Scientist: The target is a DUF1877 family protein from Corynebacterium, possibly just one domain of it: MIVPYYFELSDEQLASLQAAPDEDTATDIVFEWLEEEDDTEVEDYIEFDKAPHFAAEYFTEHDPSLIPAIYGVTTIVEDPPVLISTAQEAAEFAEKLAAVAPTIDDYDVLEVVTGLADFYSKAAAAGHAVCIVCN

The starting minibinder is: SAADSKLGRRLQRQMKYQVKYSTNPEFRALIAEYAARIAAARTDAEIERLLRELLRRAGGIEPEMSKRDLRHIKRLYNQLY

Here is the predicted structure of the unmutated complex.
């Protein structure tokens, strides 16, 4: 199954993505960024293999309002899924994920929730939007 | 048709970047071969068969692949499993 990749968008990247004239252009822009980060010794994206899907199943039952923290808020591309969340949405997700983490018994879900809480906290502190790409 | 398939479109995009960025000529040639065969495929079942065959053959060159090439193999694997 395809899995989500998470990375921060600089203001320039967000503007370029929003200015894309169609979904194919938006997809190519995002995939070129993902490939550029792969060229460095330090990868600026995070991923948790299939575990985000388990976190989404957990939140479907326990708090559906946190599903967008897993998959993103605003759809840019339907297929493959490419979504964004604003810096403000990242701040809200960081707070909500940190608050719910102590109640989670499933280690795979907890690892994703704490990792994403940290990721969203960093993005919010930088004033950055975030991008979620399922690939 | 394969041209209208979600699976076919995802694979063609992934394979484009694998050919563009890989420094391993054997891997690039293997990916280019299967990109062409998958483009000609008529059904998702045929695409899945070709992808399984690709993954099996890629296993024969895996010890010499870069971290990037191995990550791309994982992304192809995720389309099946």
């Amino acid at each position: 199954m395809i899995v989500p990749y998470y990375f921060e968008l600089s203001d320039e990247q967000l503007a370029s993505l929003q200015a894309a004239p169609d979904e194919d252009t938006a997809t190519d822009i995002v995939f070129e960024w993902l490939e550029e980060e792969d060229d460095t010794e330090v990868e600026d994206y995070i991923e948790f293999d299939k575990a985000p899907h388990f976190a989404a199943e957990y939140f479907t039952e326990h708090d559906p309002s946190l599903i967008p923290a897993i998959y993103g808020v605003t759809t840019i591309v339907e297929d493959p899924p490419v979504l964004i969340s604003t810096a403000q949405e990242a701040a809200e997700f960081a707070e909500k994920l940190a608050a719910v983490a102590p109640t989670i018994d499933d280690y795979d879900v907890l690892e994703v929730v704490t990792g994403l809480a940290d990721f969203y906290s960093k993005a919010a502190a930088a004033g950055h939007a975030v991008c979620i790409v399922c690939n | 048709s394969a041209a209208d398939s979600k699976l076919g479109r995802r694979l063609q995009r992934q394979m484009k970047y694998q050919v563009k960025y890989s420094t391993n000529p054997e891997f690039r040639a293997l990916i280019a071969e299967y990109a062409a065969r998958i483009a000609a495929a008529r059904t998702d079942a045929e695409i899945e068969r070709l992808l399984r065959e690709l993954l099996r053959r890629a296993g024969g060159i895996e010890p010499e692949m870069s971290k990037r090439d191995l990550r791309h193999i994982k992304r192809l694997y995720n389309q099946l499993y």

Colleague: None of these binders has been made or tested, so every structure and binding effect is a prediction.

Scientist: What does Y17M/R68E do? The binder's Y17 hydrogen-bonds to target D28 and lies against F31, E32 and E35. Its R68 pairs with target E35 and D39, touches D38 and bonds to the E35 backbone.

Colleague: The model makes this mutant much less likely to bind and cannot place it reliably. Methionine lacks tyrosine's ring and hydroxyl, and glutamate brings negative charge to an acidic patch. Either could hurt.

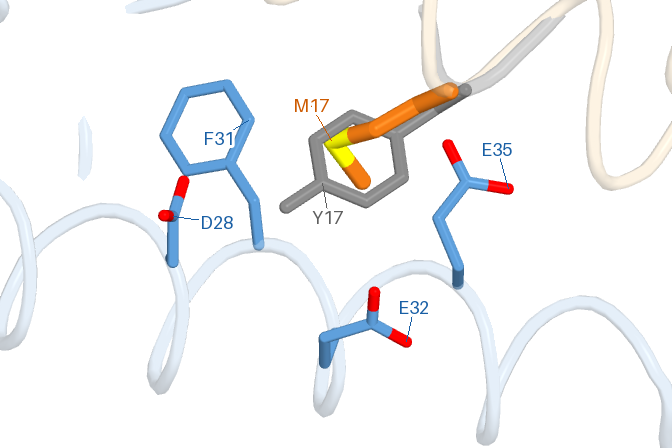
Y17M laid onto the earlier pose near target D28, F31, E32 and E35, with the old side chain gray, the new one orange and target residues blue. The close-ups each come from a single predicted structure, whose polar contacts are dashed; the text follows the consensus of the predictions, so the two can differ.

Scientist: And R68M alone, at that arginine beside target E35 and D39?

Colleague: It is less likely to bind, by the model, and its position is uncertain. Methionine is long but neutral, so it probably cannot replace arginine's salt bridges or backbone hydrogen bond.

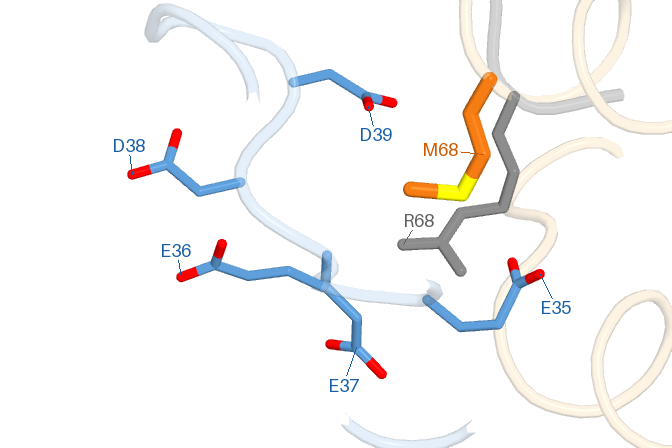
R68M with target E35, E36, E37, D38 and D39.

Scientist: What about R68I/R75P? Like R68, the binder's R75 is in helix 4, where it forms salt bridges with target E35 and D38.

Colleague: Predicted binding becomes far less likely, with no dependable pose. Both positive charges go, and proline tends to break helices, but I can't divide the blame.

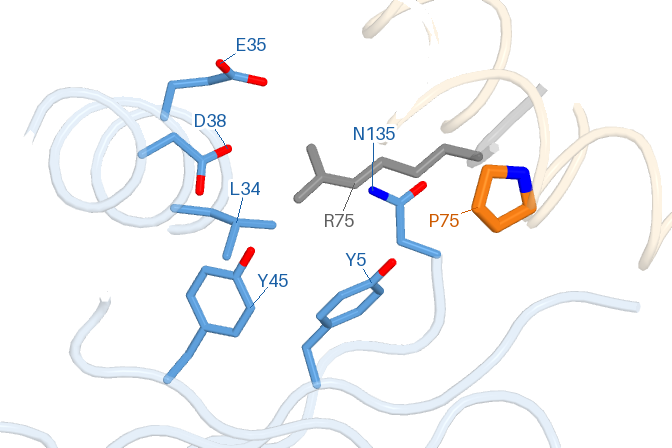
R75P laid onto the earlier pose near target Y5, L34, E35, D38, Y45 and N135.

Scientist: Suppose R68E comes by itself, facing those same target acids.

Colleague: That mutant is less likely to bind in the model, again without a settled position. Charge repulsion is a plausible cause. The drop is smaller than with Y17M/R68E, suggesting that Y17M carries its own cost.

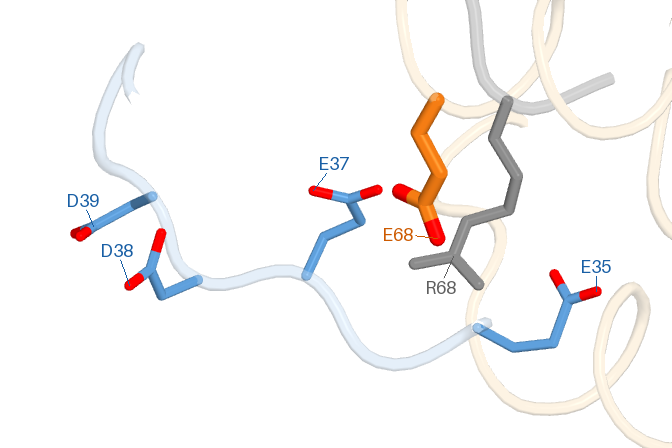
R68E with target E35, E37, D38 and D39.

Scientist: In the binder's helix 1, K6 rests against target D79. How does K6A fare?

Colleague: It is about as likely to bind as before, by the model. Alanine only grazes D79, so the lysine's contact seems to matter little. The starting design remains the current lead.

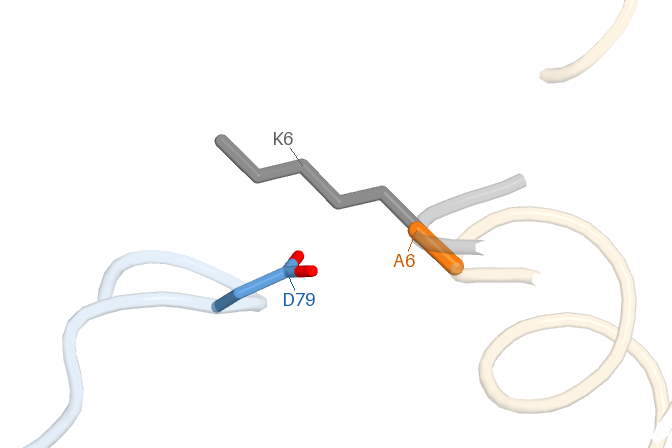
K6A with target D79.

Scientist: And R71K? The binder's R71, in helix 4, forms salt bridges with target D38 and E43 and hydrogen-bonds to Y45.

Colleague: The model finds it more likely to bind, and it becomes the current lead. Lysine keeps the E43 salt bridge and Y45 hydrogen bond while letting go of D38. The retained charge suits this acidic spot, though the contacts don't explain the gain.

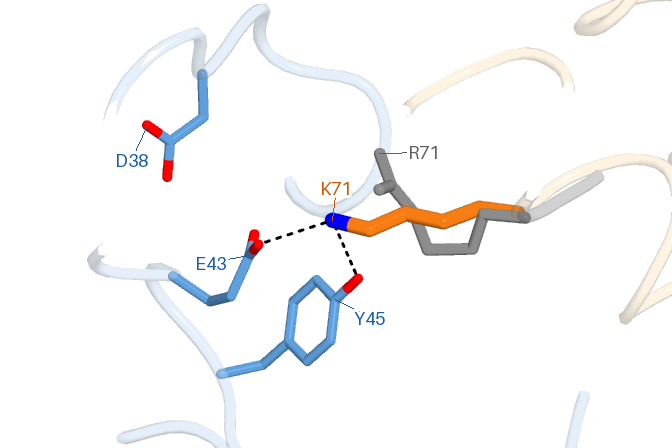
R71K with target D38, E43 and Y45.

Scientist: What happens with R13Y/Q79Y? The binder's R13, in helix 1, pairs with target D24 and D28 and lies over T27 and F31. Its Q79 just brushes target I2.

Colleague: Binding is predicted to be less likely. Y13 keeps the T27 and F31 contacts but loses the salt bridges, while Y79 settles against target I2. Binder R9 gains a salt bridge to target D79, and binder R75 leaves target N135. The lost charge may matter, though neither mutation is isolated.

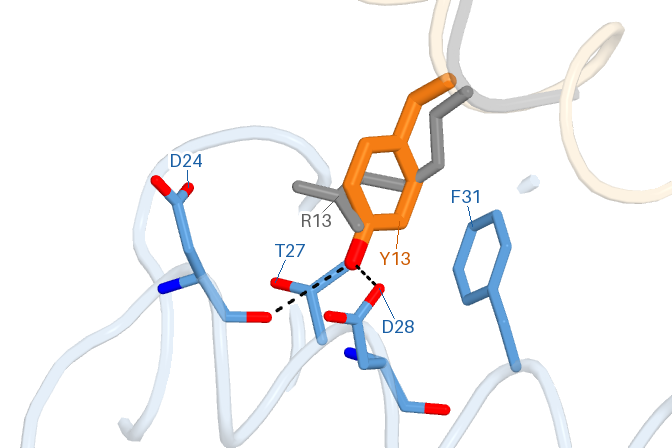
R13Y with target D24, T27, D28 and F31.

Scientist: Then R13Q alone, replacing the same arginine beside target D24 and D28?

Colleague: By the model, this one is less likely to bind than the current lead. Glutamine still meets target T27 and F31 and hydrogen-bonds to D28. Apparently it gives up the salt bridges without enough in return.

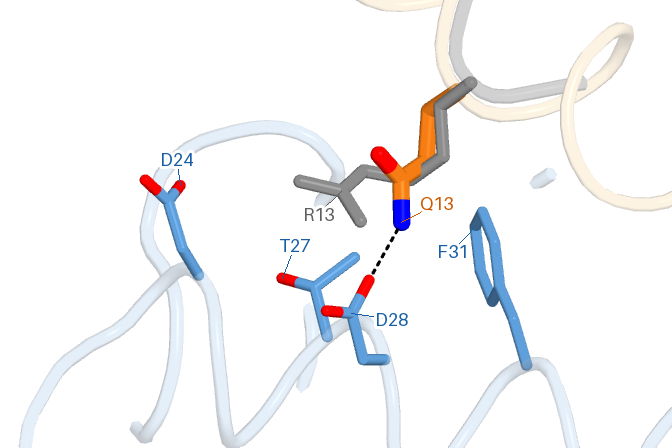
R13Q with target D24, T27, D28 and F31.

Scientist: How about R68T? In the current lead, R68 holds target E35 by both side chain and backbone.

Colleague: The mutant is far less likely to bind, according to the model, which finds no trustworthy placement. Threonine is short, neutral and a poor helix former, so it probably can't supply that grip.

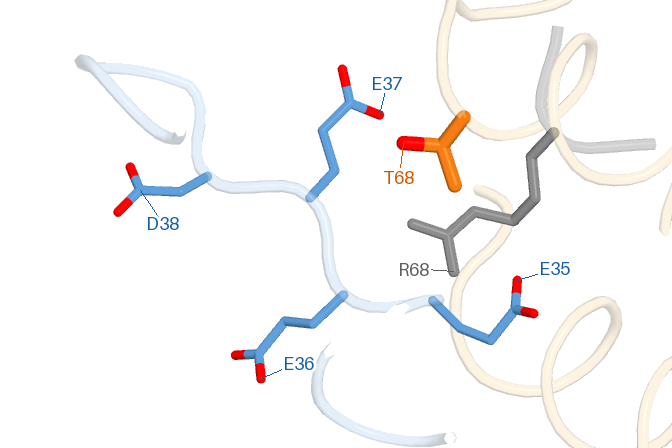
R68T with target E35, E36, E37 and D38.

Scientist: The binder's H72, a turn along helix 4, also touches and hydrogen-bonds to target E35. What does H72Y give?

Colleague: A mutant much less likely to bind, by the model, with unreliable contacts. Tyrosine can donate a hydrogen bond, but its longer reach may not fit where histidine meets E35.

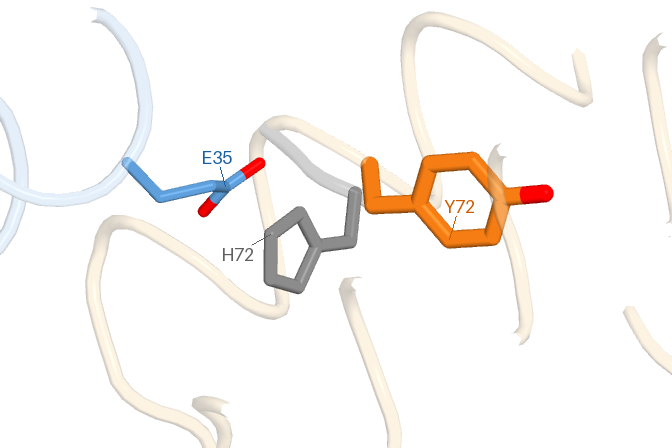
H72Y with target E35.

Scientist: And K67Q/N78Q? The binder's K67 pairs with target E43, and its N78 makes a backbone-to-backbone hydrogen bond with target M1.

Colleague: The predicted chance of binding falls sharply, and the pose is unresolved. Glutamine at 67 cannot form a salt bridge, while a longer side chain at 78 might disturb the backbone pairing. Either may be responsible.

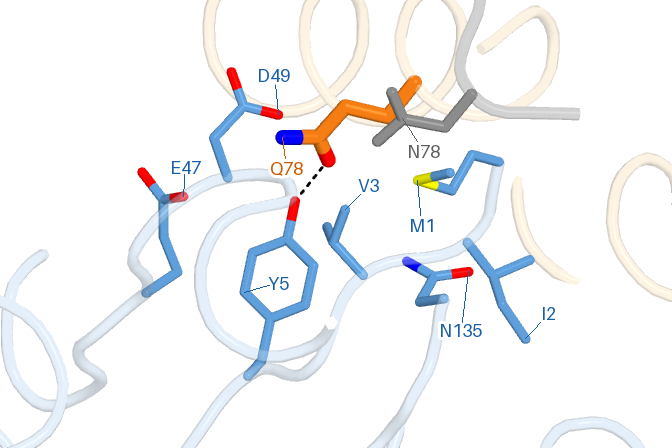
N78Q with target M1, I2, V3, Y5, E47, D49 and N135.

Scientist: What of R10M? The binder's R10, in helix 1, forms a salt bridge with target D79.

Colleague: The model rates it much less likely to bind and can't position it with confidence. That salt bridge may anchor this end of the helix, which neutral methionine could not do in the same way.

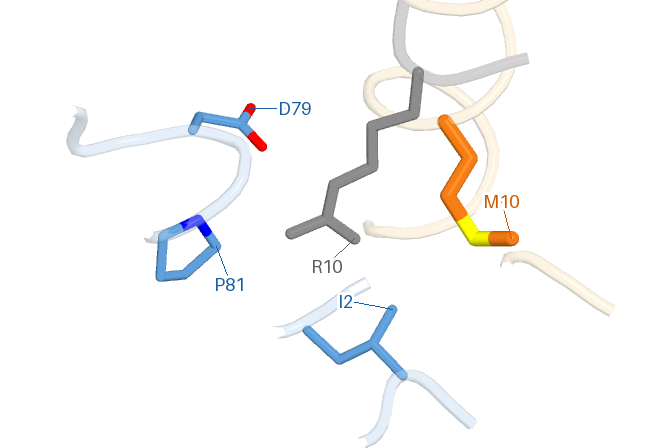
R10M with target I2, D79 and P81.

Scientist: Consider R13L/L70K. The binder's R13 has its contacts with target D24, T27, D28 and F31, while its L70, in helix 4, has no lasting target contact.

Colleague: This pair is more likely to bind in the model and becomes the current lead. Leucine loses the salt bridges but nestles against target T27, F31 and now P80. K70 makes no regular contact. Binder R68 now touches target D39, and binder R75 trades its salt bridge with target E35 for a hydrogen bond to Y5. Leucine may fit this nonpolar patch better than tyrosine or glutamine, or K70 may restore positive charge near an acidic target. Neither gets sole credit.

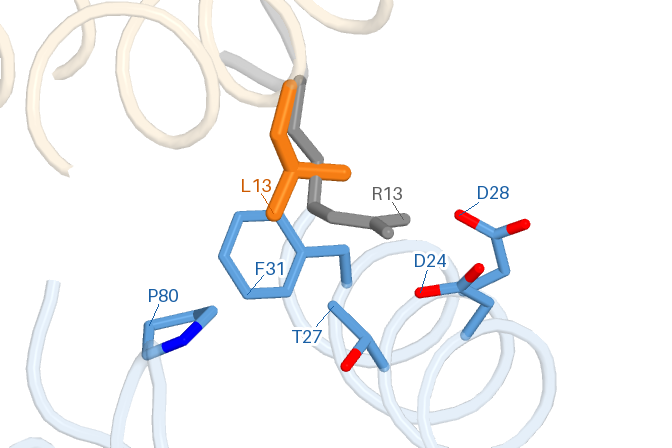
R13L with target D24, T27, D28, F31 and P80.

Scientist: What about Y21R/R68H? The binder's Y21 hydrogen-bonds to target E32 and leans on E32 and E35. Its R68 engages target E35 and D39.

Colleague: It is far less likely to bind, the model says. R21 still touches target E35 and pairs with D39, but loses E32. H68 merely rests against target D38. Binder R75 regains target E35, while binder Y17 loses its hydrogen bond to target D28. The new salt bridges seem not to make up for the lost contacts, though the mutations can't be separated.

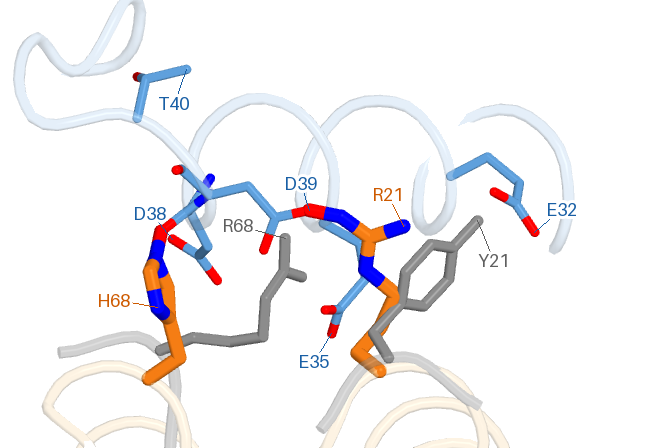
R68H and Y21R with target E32, E35, D38, D39 and T40.

Scientist: And Q14N? The binder's Q14, in helix 1, hydrogen-bonds to target N135.

Colleague: Predicted binding becomes more likely, so Q14N joins the current lead. Asparagine keeps that bond, and binder Q79 also bonds to target N135. Binder R75 leaves N135 and recovers its salt bridge with target E35. The shorter amide may give its neighbours room to rearrange.

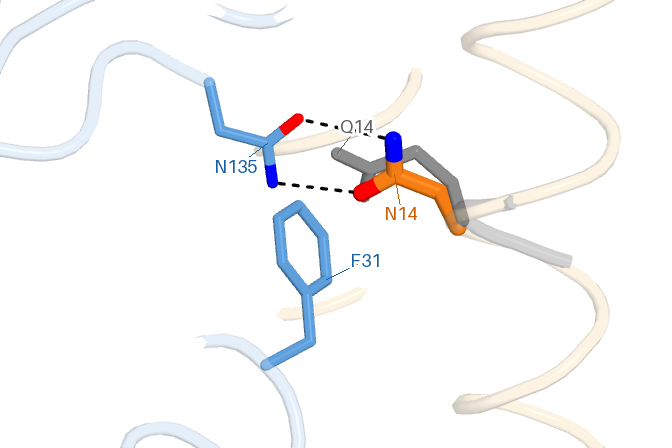
Q14N with target F31 and N135.

Scientist: The binder's S22 sits in a loop with no persistent target contact. What does S22A do?

Colleague: It leaves the binder much less likely to bind, by the model. Alanine doesn't engage the target either, yet the pose shifts. Contacts don't explain this; perhaps the serine hydroxyl steadies the loop after helix 1.

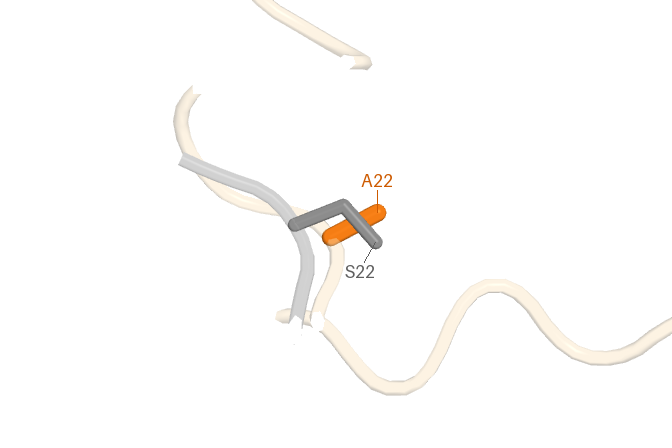
S22A with the old binder laid onto the new pose and no target residue close enough to draw.

Scientist: How does A35S/G59A fare? These binder residues lie in helices 2 and 3, and neither keeps in contact with the target.

Colleague: The model judges the mutant more likely to bind, making it the current lead. Both positions stay out of the interface. Binder K71 switches from target D38 to E37, and binder R68 releases target D39. Alanine may stabilize helix 3 better than glycine, but that mutation isn't isolated, and the contacts offer no clear explanation.

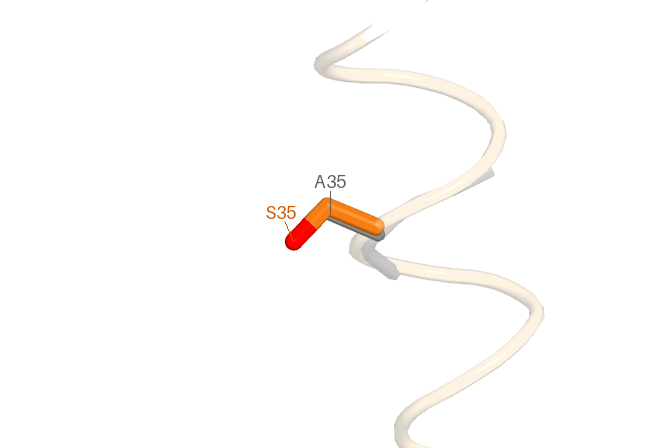
A35S, with no target residue close enough to draw.

Scientist: And R10H/Y17R? The binder's R10 pairs with target D79. Its Y17 hydrogen-bonds to the side chain and backbone of target D28 and lies against D28, F31 and E32.

Colleague: Binding is far less likely, by the model. H10 hydrogen-bonds to target D79 and touches P80, while R17 forms salt bridges with target D28 and E32 and still meets F31. Elsewhere, binder R9 bonds to the target's D79 backbone and binder K71 to target Y45, but K71 loses target E37, and binder R68 and H72 loosen their hold on target E35. Losing either the R10 charge or the Y17 ring could be costly.

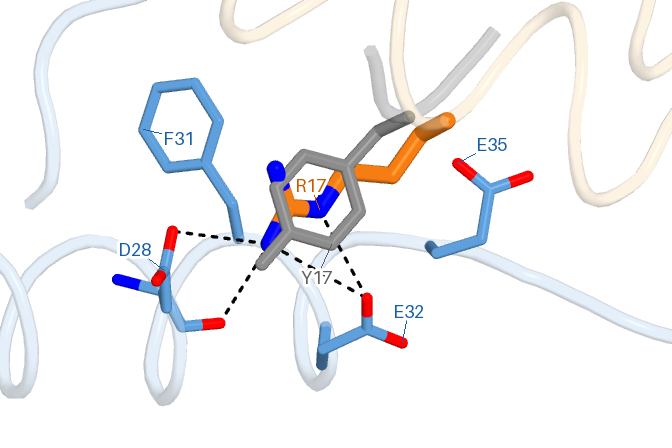
Y17R with target D28, F31, E32 and E35.

Scientist: Which design comes out best overall?

Colleague: The current lead, carrying R13L/Q14N/A35S/G59A/L70K/R71K. The model gives it a well-defined interface and rates it far more likely to bind than the start. Its sequence is: SAADSKLGRRLQLNMKYQVKYSTNPEFRALIAEYSARIAAARTDAEIERLLRELLRRAAGIEPEMSKRDKKHIKRLYNQLY

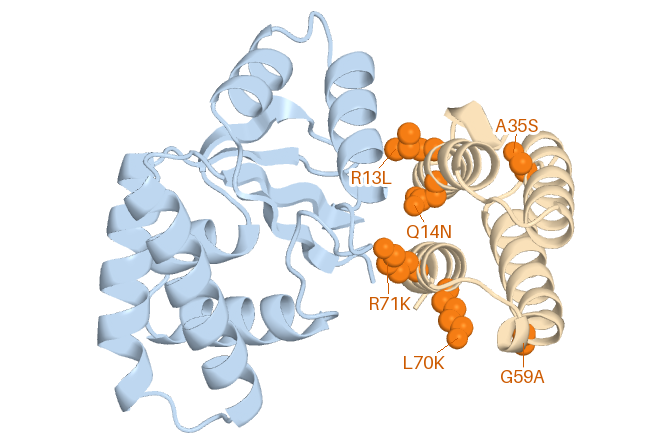
The final complex, with the target pale blue, the binder pale orange and side chains that differ from the start as orange spheres.

Scientist: So what does this target want from a binder?

Colleague: The predictions favor well-placed positive charges on helices 1 and 4, facing its acidic surface. In helix 1, binder R9 and R10 pair with target D79, K16 with D28, and K20 with E32. Among these, leucine at binder position 13, introduced together with K70, covers target T27, F31 and P80. A short amide at binder position 14 meets target N135, and tyrosines at 17 and 21 combine packing with hydrogen bonds along the target helix from D28 to E35.

In helix 4, the predictions favor binder R68, H72 and R75 around target E35, with lysines at 67, 71 and 74 facing target E37, E43 and D49. Binder N78 and Y81 pair through their backbones with the target's N-terminus. Several of these positions were never varied alone, so their roles are inferred from contacts.

The predictions argue against replacing binder R68, putting methionine at 10, glutamine at 13 or tyrosine at 72, or removing the hydroxyl of S22. Proline in helix 4 and arginine in place of the tyrosines also look unfavorable, though they appear only alongside other mutations.